# Tuning a minibinder against the toxin RelE

The target was RelE from Bacillales, the toxin of a toxin-antitoxin addiction module. Its binding site combined an exposed strand edge with a neighboring helical surface, where hydrophobic side chains lay among polar and charged ones.

Target sequence: MEKSKWTVNAYKKDNGEEPAAEFLNSLPAKERAKVLRTIQLLGEFGPMLRMPHRRPIDQDIYELRTVLGNNIFRVFHFHYENGEFILLNGFRKKTQKTPQSEIDRAKRYRDDYLRQKWRDST

Starting minibinder, 70 residues: QFTINLPLPFDGKPPVDVTITPKGRARYTKKTLTASPRALERLYLNPKLRAKFLAAVENDEEFEFDDDDD

Predicted starting complex, target first:
């Protein structure tokens, strides 16, 4: 019985910035470790990872959810190809930012990732 | 089976490129740490081990450690 292989990478802008990694770096160590645990679950289970850890948001964008105390940490991602998941951006619910602005940012990052892959393949 | 590639900070230092895989000794080579989840957890929880690792990163030296606790 062959085990599925999943790869998790973070979107990187052409200038080298990585929004999802920057989000992780902005967190205190305890919260970062918890969010990283949820990312590890994504690597382990891939598309089989379900609620409460992972849910669809819009189009092909999903969120990873990490609960710690009164905070919910969310990391947007999508499944690019062949078992590769790309982390796009993250945010904390308590910041009270509108969910739509973060969703729109994730879509821009996904579109940019796809542009990068098309450019590099042609 | 999985591979997770992320730059991760340790003690507020510039992030280190990390590749997380299911098993194996942790190895820092060619500016990348390859580690299991257990080995990475050891690094987060053990200040002395983390200090040795960060010294190796700063000096661009190879460094290895086991993924199980003593």
């Amino acid at each position: 019985m062959e085990k599925s292989k999943w790869t998790v990478n973070a979107y990187k802008k052409d200038n080298g910035e990585e929004p999802a990694a920057e989000f992780l770096n902005s967190l205190p160590a305890k919260e970062r470790a918890k969010v990283l645990r949820t990312i590890q679950l994504l690597g382990e289970f891939g598309p089989m990872l379900r609620m409460p850890h992972r849910r669809p948001i819009d189009q092909d964008i999903y969120e990873l959810r990490t609960v710690l105390g009164n905070n919910i940490f969310r990391v947007f991602h999508f499944h690019y190809e062949n078992g590769e998941f790309i982390l796009l951006n993250g945010f904390r619910k308590k910041t009270q930012k509108t969910p739509q602005s973060e969703i729109d940012r994730a879509k821009r990052y996904r579109d940019d990732y796809l542009r990068q892959k098309w450019r590099d393949s042609t | 089976q999985f591979t997770i590639n992320l730059p991760l900070p340790f003690d507020g230092k510039p992030p280190v490129d990390v590749t997380i895989t299911p098993k194996g000794r942790a190895r820092y080579t060619k500016k990348t740490l390859t580690a299991s989840p257990r080995a990475l957890e050891r690094l987060y929880l053990n200040p002395k081990l983390r200090a040795k690792f960060l010294a190796a990163v700063e000096n661009d030296e190879e460094f290895e450690f086991d993924d199980d606790d003593d």

The binder's first strand paired with the target's through backbone hydrogen bonds to W6 and V8. From the binder's first helix, P37 and Y44 rested on target Q40 and L36, while E41 formed a salt bridge with target R37.

All structures and binding effects here were computed, not measured. Each trial made one or more replacements in the incumbent, the best design so far.

## Trial 1: Q1T and I4N

In the binder's first strand, Q1 made a backbone hydrogen bond with target W6, and I4 nestled against target V8, I39 and Q40. Predicted binding was far weaker, and no reliable pose emerged. Putting polar asparagine on a hydrophobic patch was a plausible cause, though Q1T may have contributed.

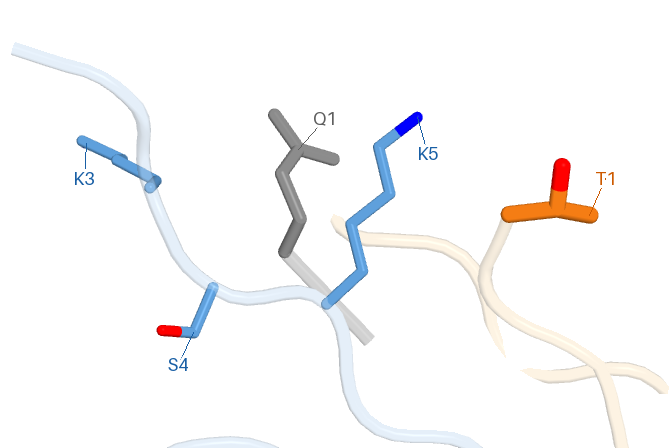
Q1T overlaid on the earlier pose near target K3, S4 and K5, with the old side chain gray, the new one orange and target residues blue. Throughout, dashed lines are the polar contacts of just the one model drawn; the text goes by what most predictions agree on, which may be fewer bonds.

## Trial 2: A35T and L49I

Neither binder A35, in the fourth strand, nor L49, in the second helix, touched the target consistently. The variant was predicted to bind better and became the incumbent. Both positions stayed out of steady contact, but binder F2 gained packing against target Q40, perhaps through a subtle adjustment of the fold.

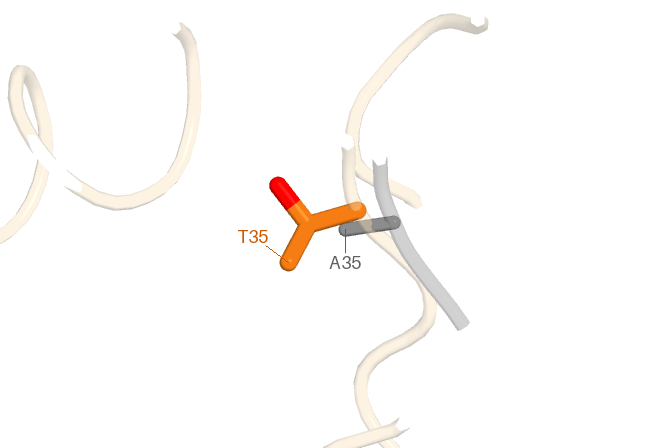
A35T, with no target residue near enough to draw.

## Trial 3: F2Y and L6F

Binder F2 lay against target Q40, G43 and E44, while L6, farther along the strand, only grazed target A10, L24, L36, I39 and L87. Together, the replacements were expected to hurt. Tyrosine kept the same partners, and the new phenylalanine pressed against target A10, A20, A21, L24 and L87. Crowding at position 6, or the cost of burying a hydroxyl at position 2, may have outweighed the fuller packing.

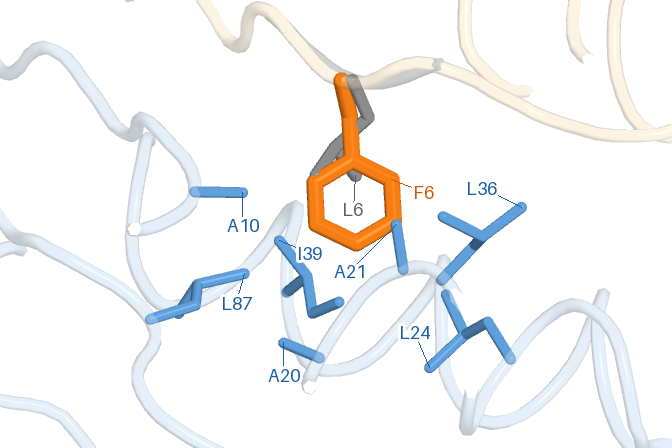
L6F among target A10, A20, A21, L24, L36, I39 and L87.

## Trial 4: Q1Y and N5D

Binder Q1 touched target K5 and paired with the W6 backbone. Binder N5 paired with target V8 and also hydrogen bonded to N9. This variant was far inferior by the score and could not be placed with confidence. Aspartate lacks asparagine's side-chain hydrogen bond donor and adds a charge, which may have unsettled the pairing, but the tyrosine's effect could not be separated out.

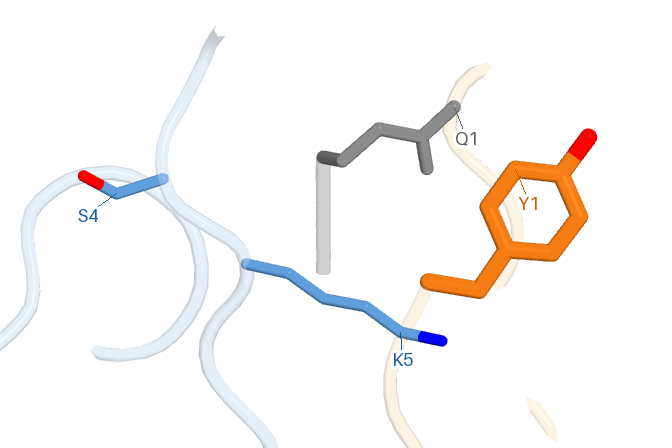
Q1Y superimposed on the earlier pose beside target S4 and K5.

## Trial 5: F2K and T3I

The ring of binder F2 covered target Q40, G43 and E44, and binder T3 joined the backbones of target W6 and V8. The replacements were expected to hurt badly, leaving no dependable pose. A flexible, charged lysine was probably a poor substitute for a flat ring, although T3I could have shared the blame.

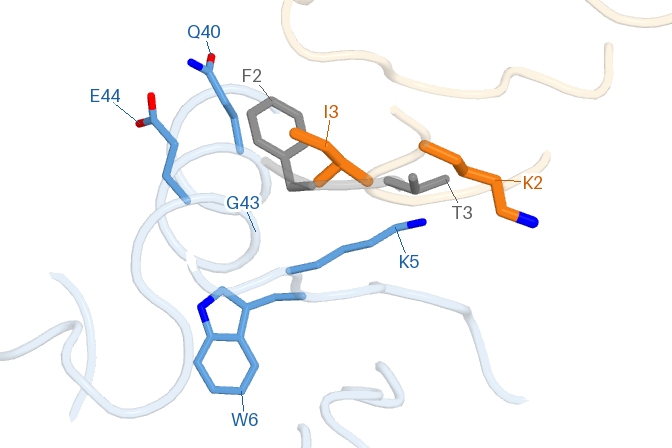
F2K and T3I laid onto the earlier pose, with target K5, W6, Q40, G43 and E44.

## Trial 6: T3K and P9Y

Binder T3 paired with target W6 and V8, while P9, in the loop after the strand, touched target N25 and R32. Predicted binding was about the same, so the incumbent stayed. Lysine preserved the pairing but brought a like charge near target K5. Binder Y9 and P7 gained backbone hydrogen bonds to target N25, so gains and costs may have canceled.

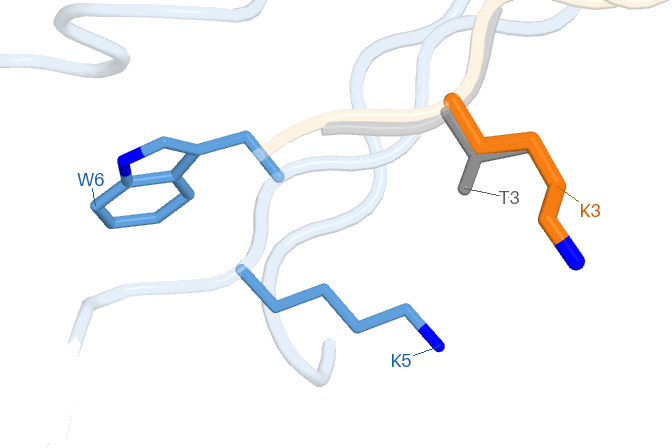
T3K next to target K5 and W6.

## Trial 7: F2E

This replacement exchanged the binder's ring over target Q40, G43 and E44 for an acid. The variant was predicted to bind far worse, with no trustworthy placement. Glycine leaves room on a helix surface for a ring to lie flat. Glutamate likely gave up that fit and may also have been repelled by target E44.

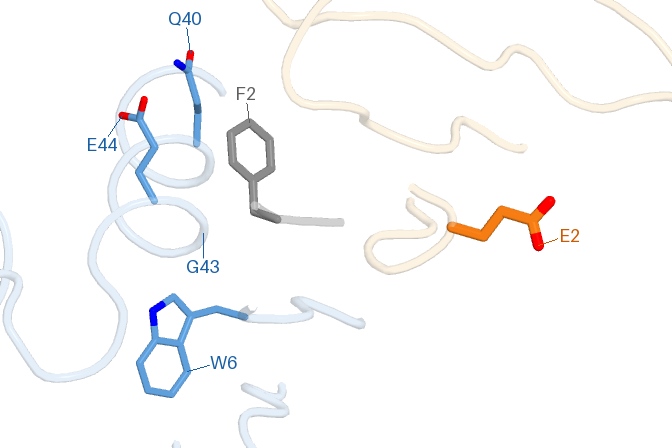
F2E overlaid on the earlier pose near target W6, Q40, G43 and E44.

## Trial 8: N5I and L6V

Binder N5 hydrogen bonded to target V8 and N9, and binder L6 brushed the patch around target L24. Predicted binding became much weaker, and the pose was uncertain. Although isoleucine and valine generally suit strands, losing a polar side chain or shortening the leucine may have mattered more.

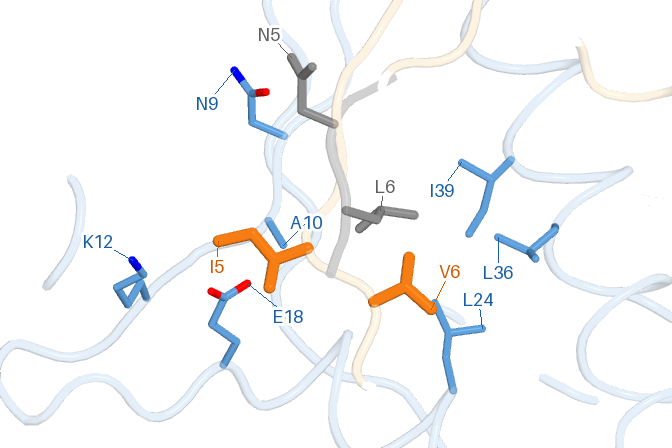
N5I and L6V on the earlier pose, with target residues including N9, A10, L24 and I39.

## Trial 9: Q1M and F2M

At the binder's tip, Q1 contacted target K5 and W6, and its neighbor F2 met target Q40, G43 and E44. By the score, the double methionine variant was far inferior, and it lacked a reliable pose. If F2M was responsible, hydrophobicity alone could not stand in for the ring's shape.

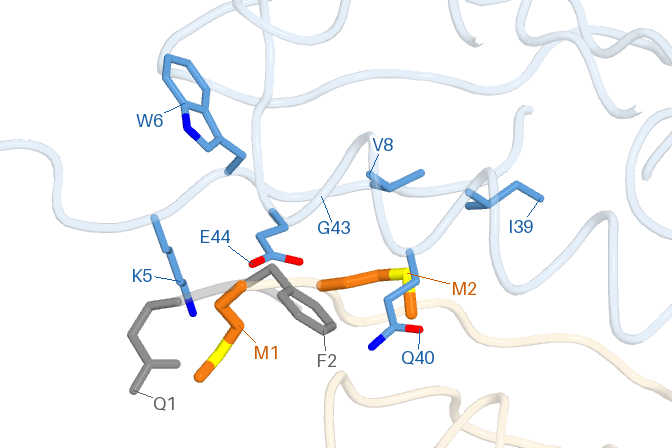
Q1M and F2M with target residues including K5, W6, Q40, G43 and E44.

## Trial 10: N5S and L6E

Binder N5 bonded to target V8 and N9, while binder L6 sat loosely by target L24, L36 and I39. The pair was expected to hurt greatly, and no convincing complex formed. Glutamate would be costly in those nonpolar surroundings, and serine may have been too short to reach target N9.

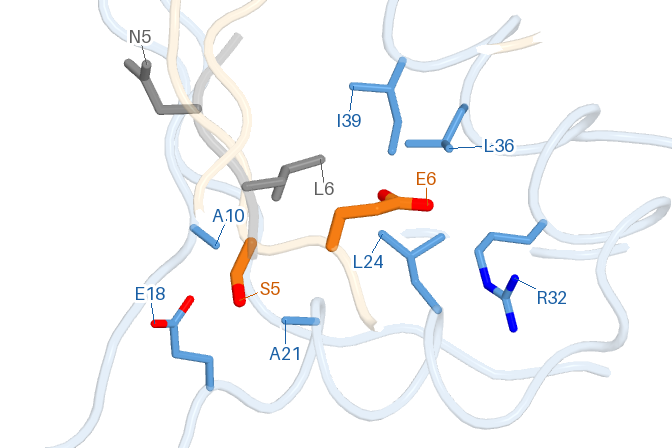
N5S and L6E laid onto the earlier pose, with target residues including A10, L24, L36 and I39.

## Trial 11: N5M and Y44F

Binder N5 linked to target V8 and N9, and Y44, on the binder's first helix, leaned on target R32 and L36. The result was far weaker predicted binding, without a dependable pose. Every variant lacking N5 had fared similarly, suggesting that its amide mattered, though it was never replaced alone.

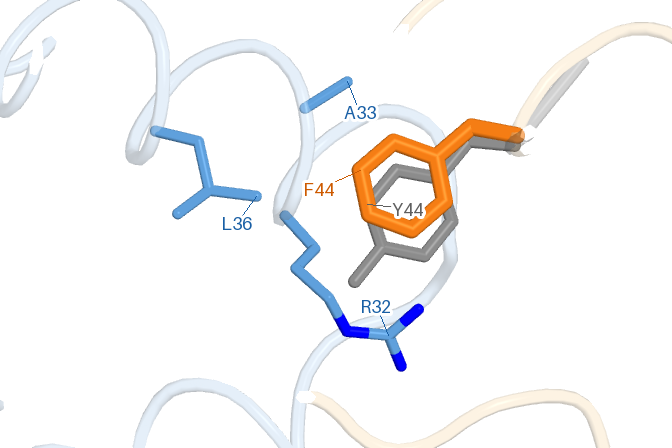
Y44F superimposed on the earlier pose by target R32, A33 and L36.

## Trial 12: P9L and P22G

Both prolines sat in binder loops, P9 against target N25 and R32, and P22 without a steady partner. Predicted binding was stronger, and both replacements were carried forward. Binder L9 made backbone hydrogen bonds to target N25 and R32, binder P7 bonded to N25, and binder Y44 reached target A29, while binder Q1 left target K5. Removing proline frees a backbone NH and relaxes the loop, which may explain the gain, though P22G could also have helped.

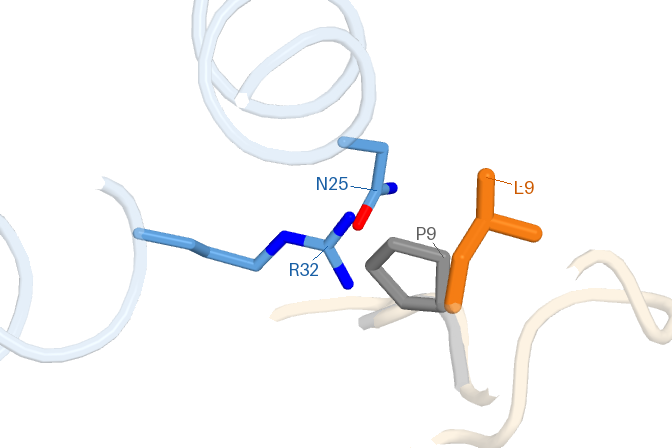
P9L beside target N25 and R32.

## Trial 13: I4F and L9I

Binder I4 fitted against target V8, I39 and Q40, and binder L9 engaged target N25 and R32. The variant was predicted to bind much worse. Isoleucine kept the loop contacts, and phenylalanine reached target N9, L36 and L87. Despite further gains elsewhere, binder T3 lost its bond to target W6, and binder N5 lost those to target V8 and N9. The larger ring probably pried the strands apart.

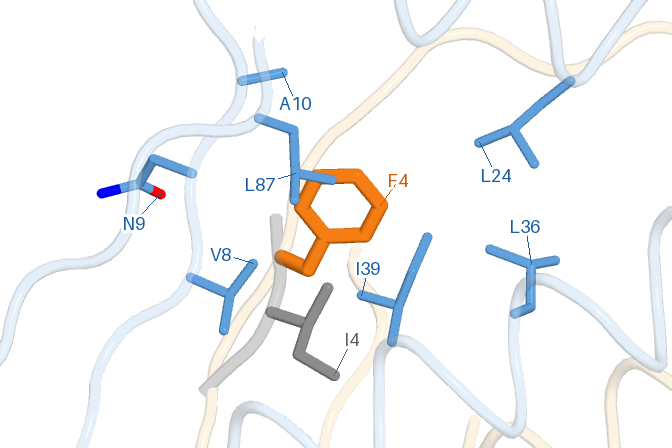
I4F among target V8, N9, A10, L24, L36, I39 and L87.

## Trial 14: L8F and L9V

At the end of the binder's first strand, L8 touched target L36, and the adjacent L9 bonded to target N25 and R32. The variant was roughly level by the score and was not kept. Phenylalanine picked up target L24 as binder L6 lost it, while valine lacked the bond to R32 and binder Q1 lost its pairing. Contacts seemed to have been traded without net benefit.

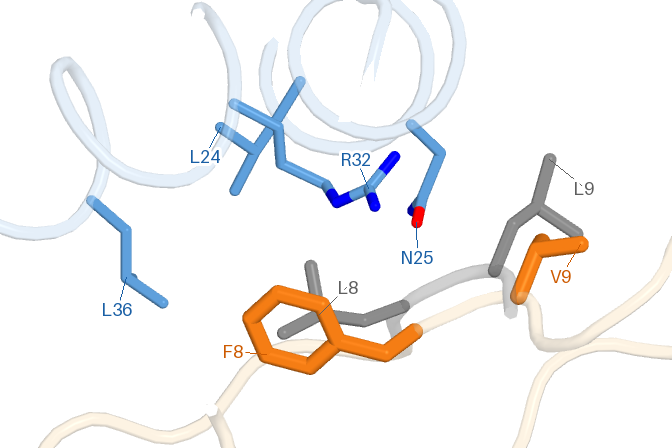
L8F and L9V with target L24, N25, R32 and L36.

## Trial 15: L9K

Binder L9 rested on target N25 and made backbone hydrogen bonds to N25 and R32. Lysine was expected to help, and this variant became the incumbent. The contacts were unchanged and did not explain the gain. A charged side chain may simply have suited a partly exposed loop.

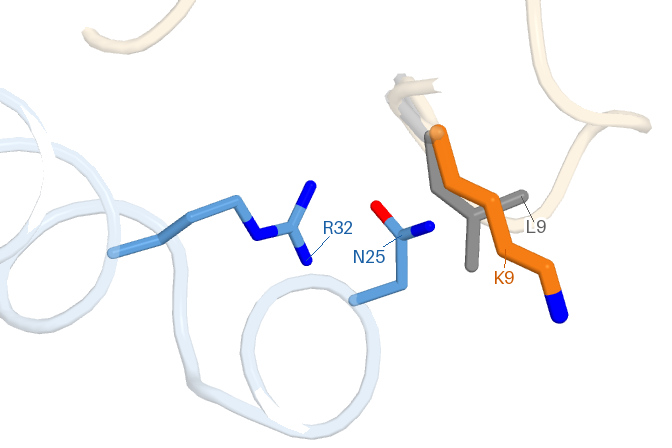
L9K near target N25 and R32.

## Trial 16: Q1L and Y44L

Binder Q1 paired with target W6, and binder Y44 spanned target A29, R32 and L36. Predicted binding hardly changed, leaving the incumbent in place. Binder L1 kept the backbone bond, L44 touched target A33 instead, and binder L8 lost target L36. Neither original side chain appeared indispensable.

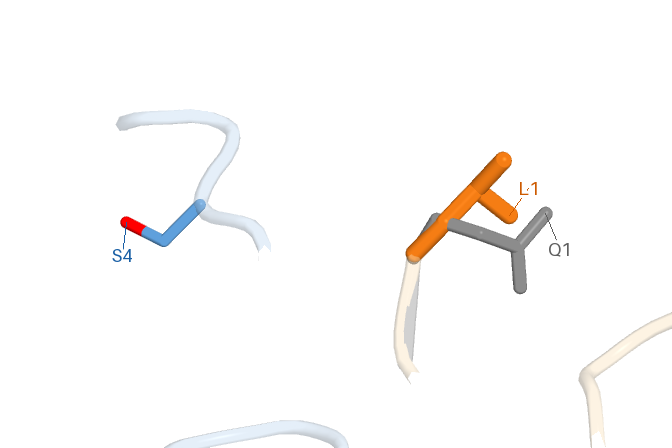
Q1L beside target S4.

## The final design and what RelE wants

The best design came from trial 15 and carried P9K, P22G, A35T and L49I. It was predicted to bind far better than the start, with a confidently modelled interface.

Final sequence: QFTINLPLKFDGKPPVDVTITGKGRARYTKKTLTTSPRALERLYLNPKIRAKFLAAVENDEEFEFDDDDD

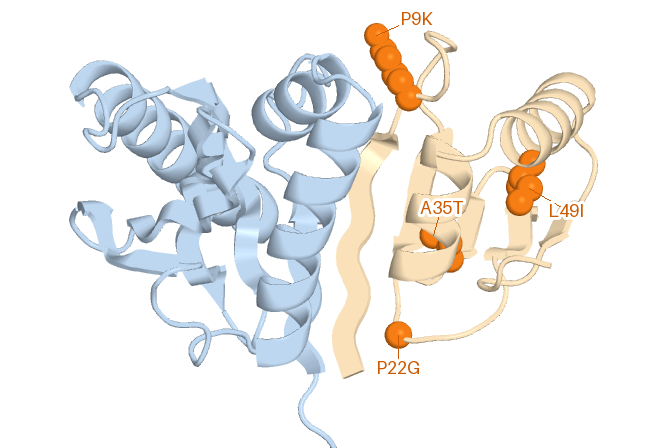
The final complex, with the target pale blue, the binder pale orange and side chains that differ from the start as orange spheres.

The predictions favored a binder strand whose backbone at positions 1, 3 and 5 paired with target W6 and V8. Along it, they preferred phenylalanine at 2 over target G43, a compact hydrophobic isoleucine at 4, asparagine at 5 beside target N9, and leucine at 6. Of these, only position 2 was tested alone. In the following loop, they favored lysine at 9, with backbone hydrogen bonds to target N25 and R32.

Binder positions 8 and 44 appeared to tolerate some hydrophobic alternatives, while binder P37 and the E41 salt bridge went untested. The computed results argued against charge at 2 or 6, polar or bulky residues at 4, and extra packing bought at the expense of strand pairing.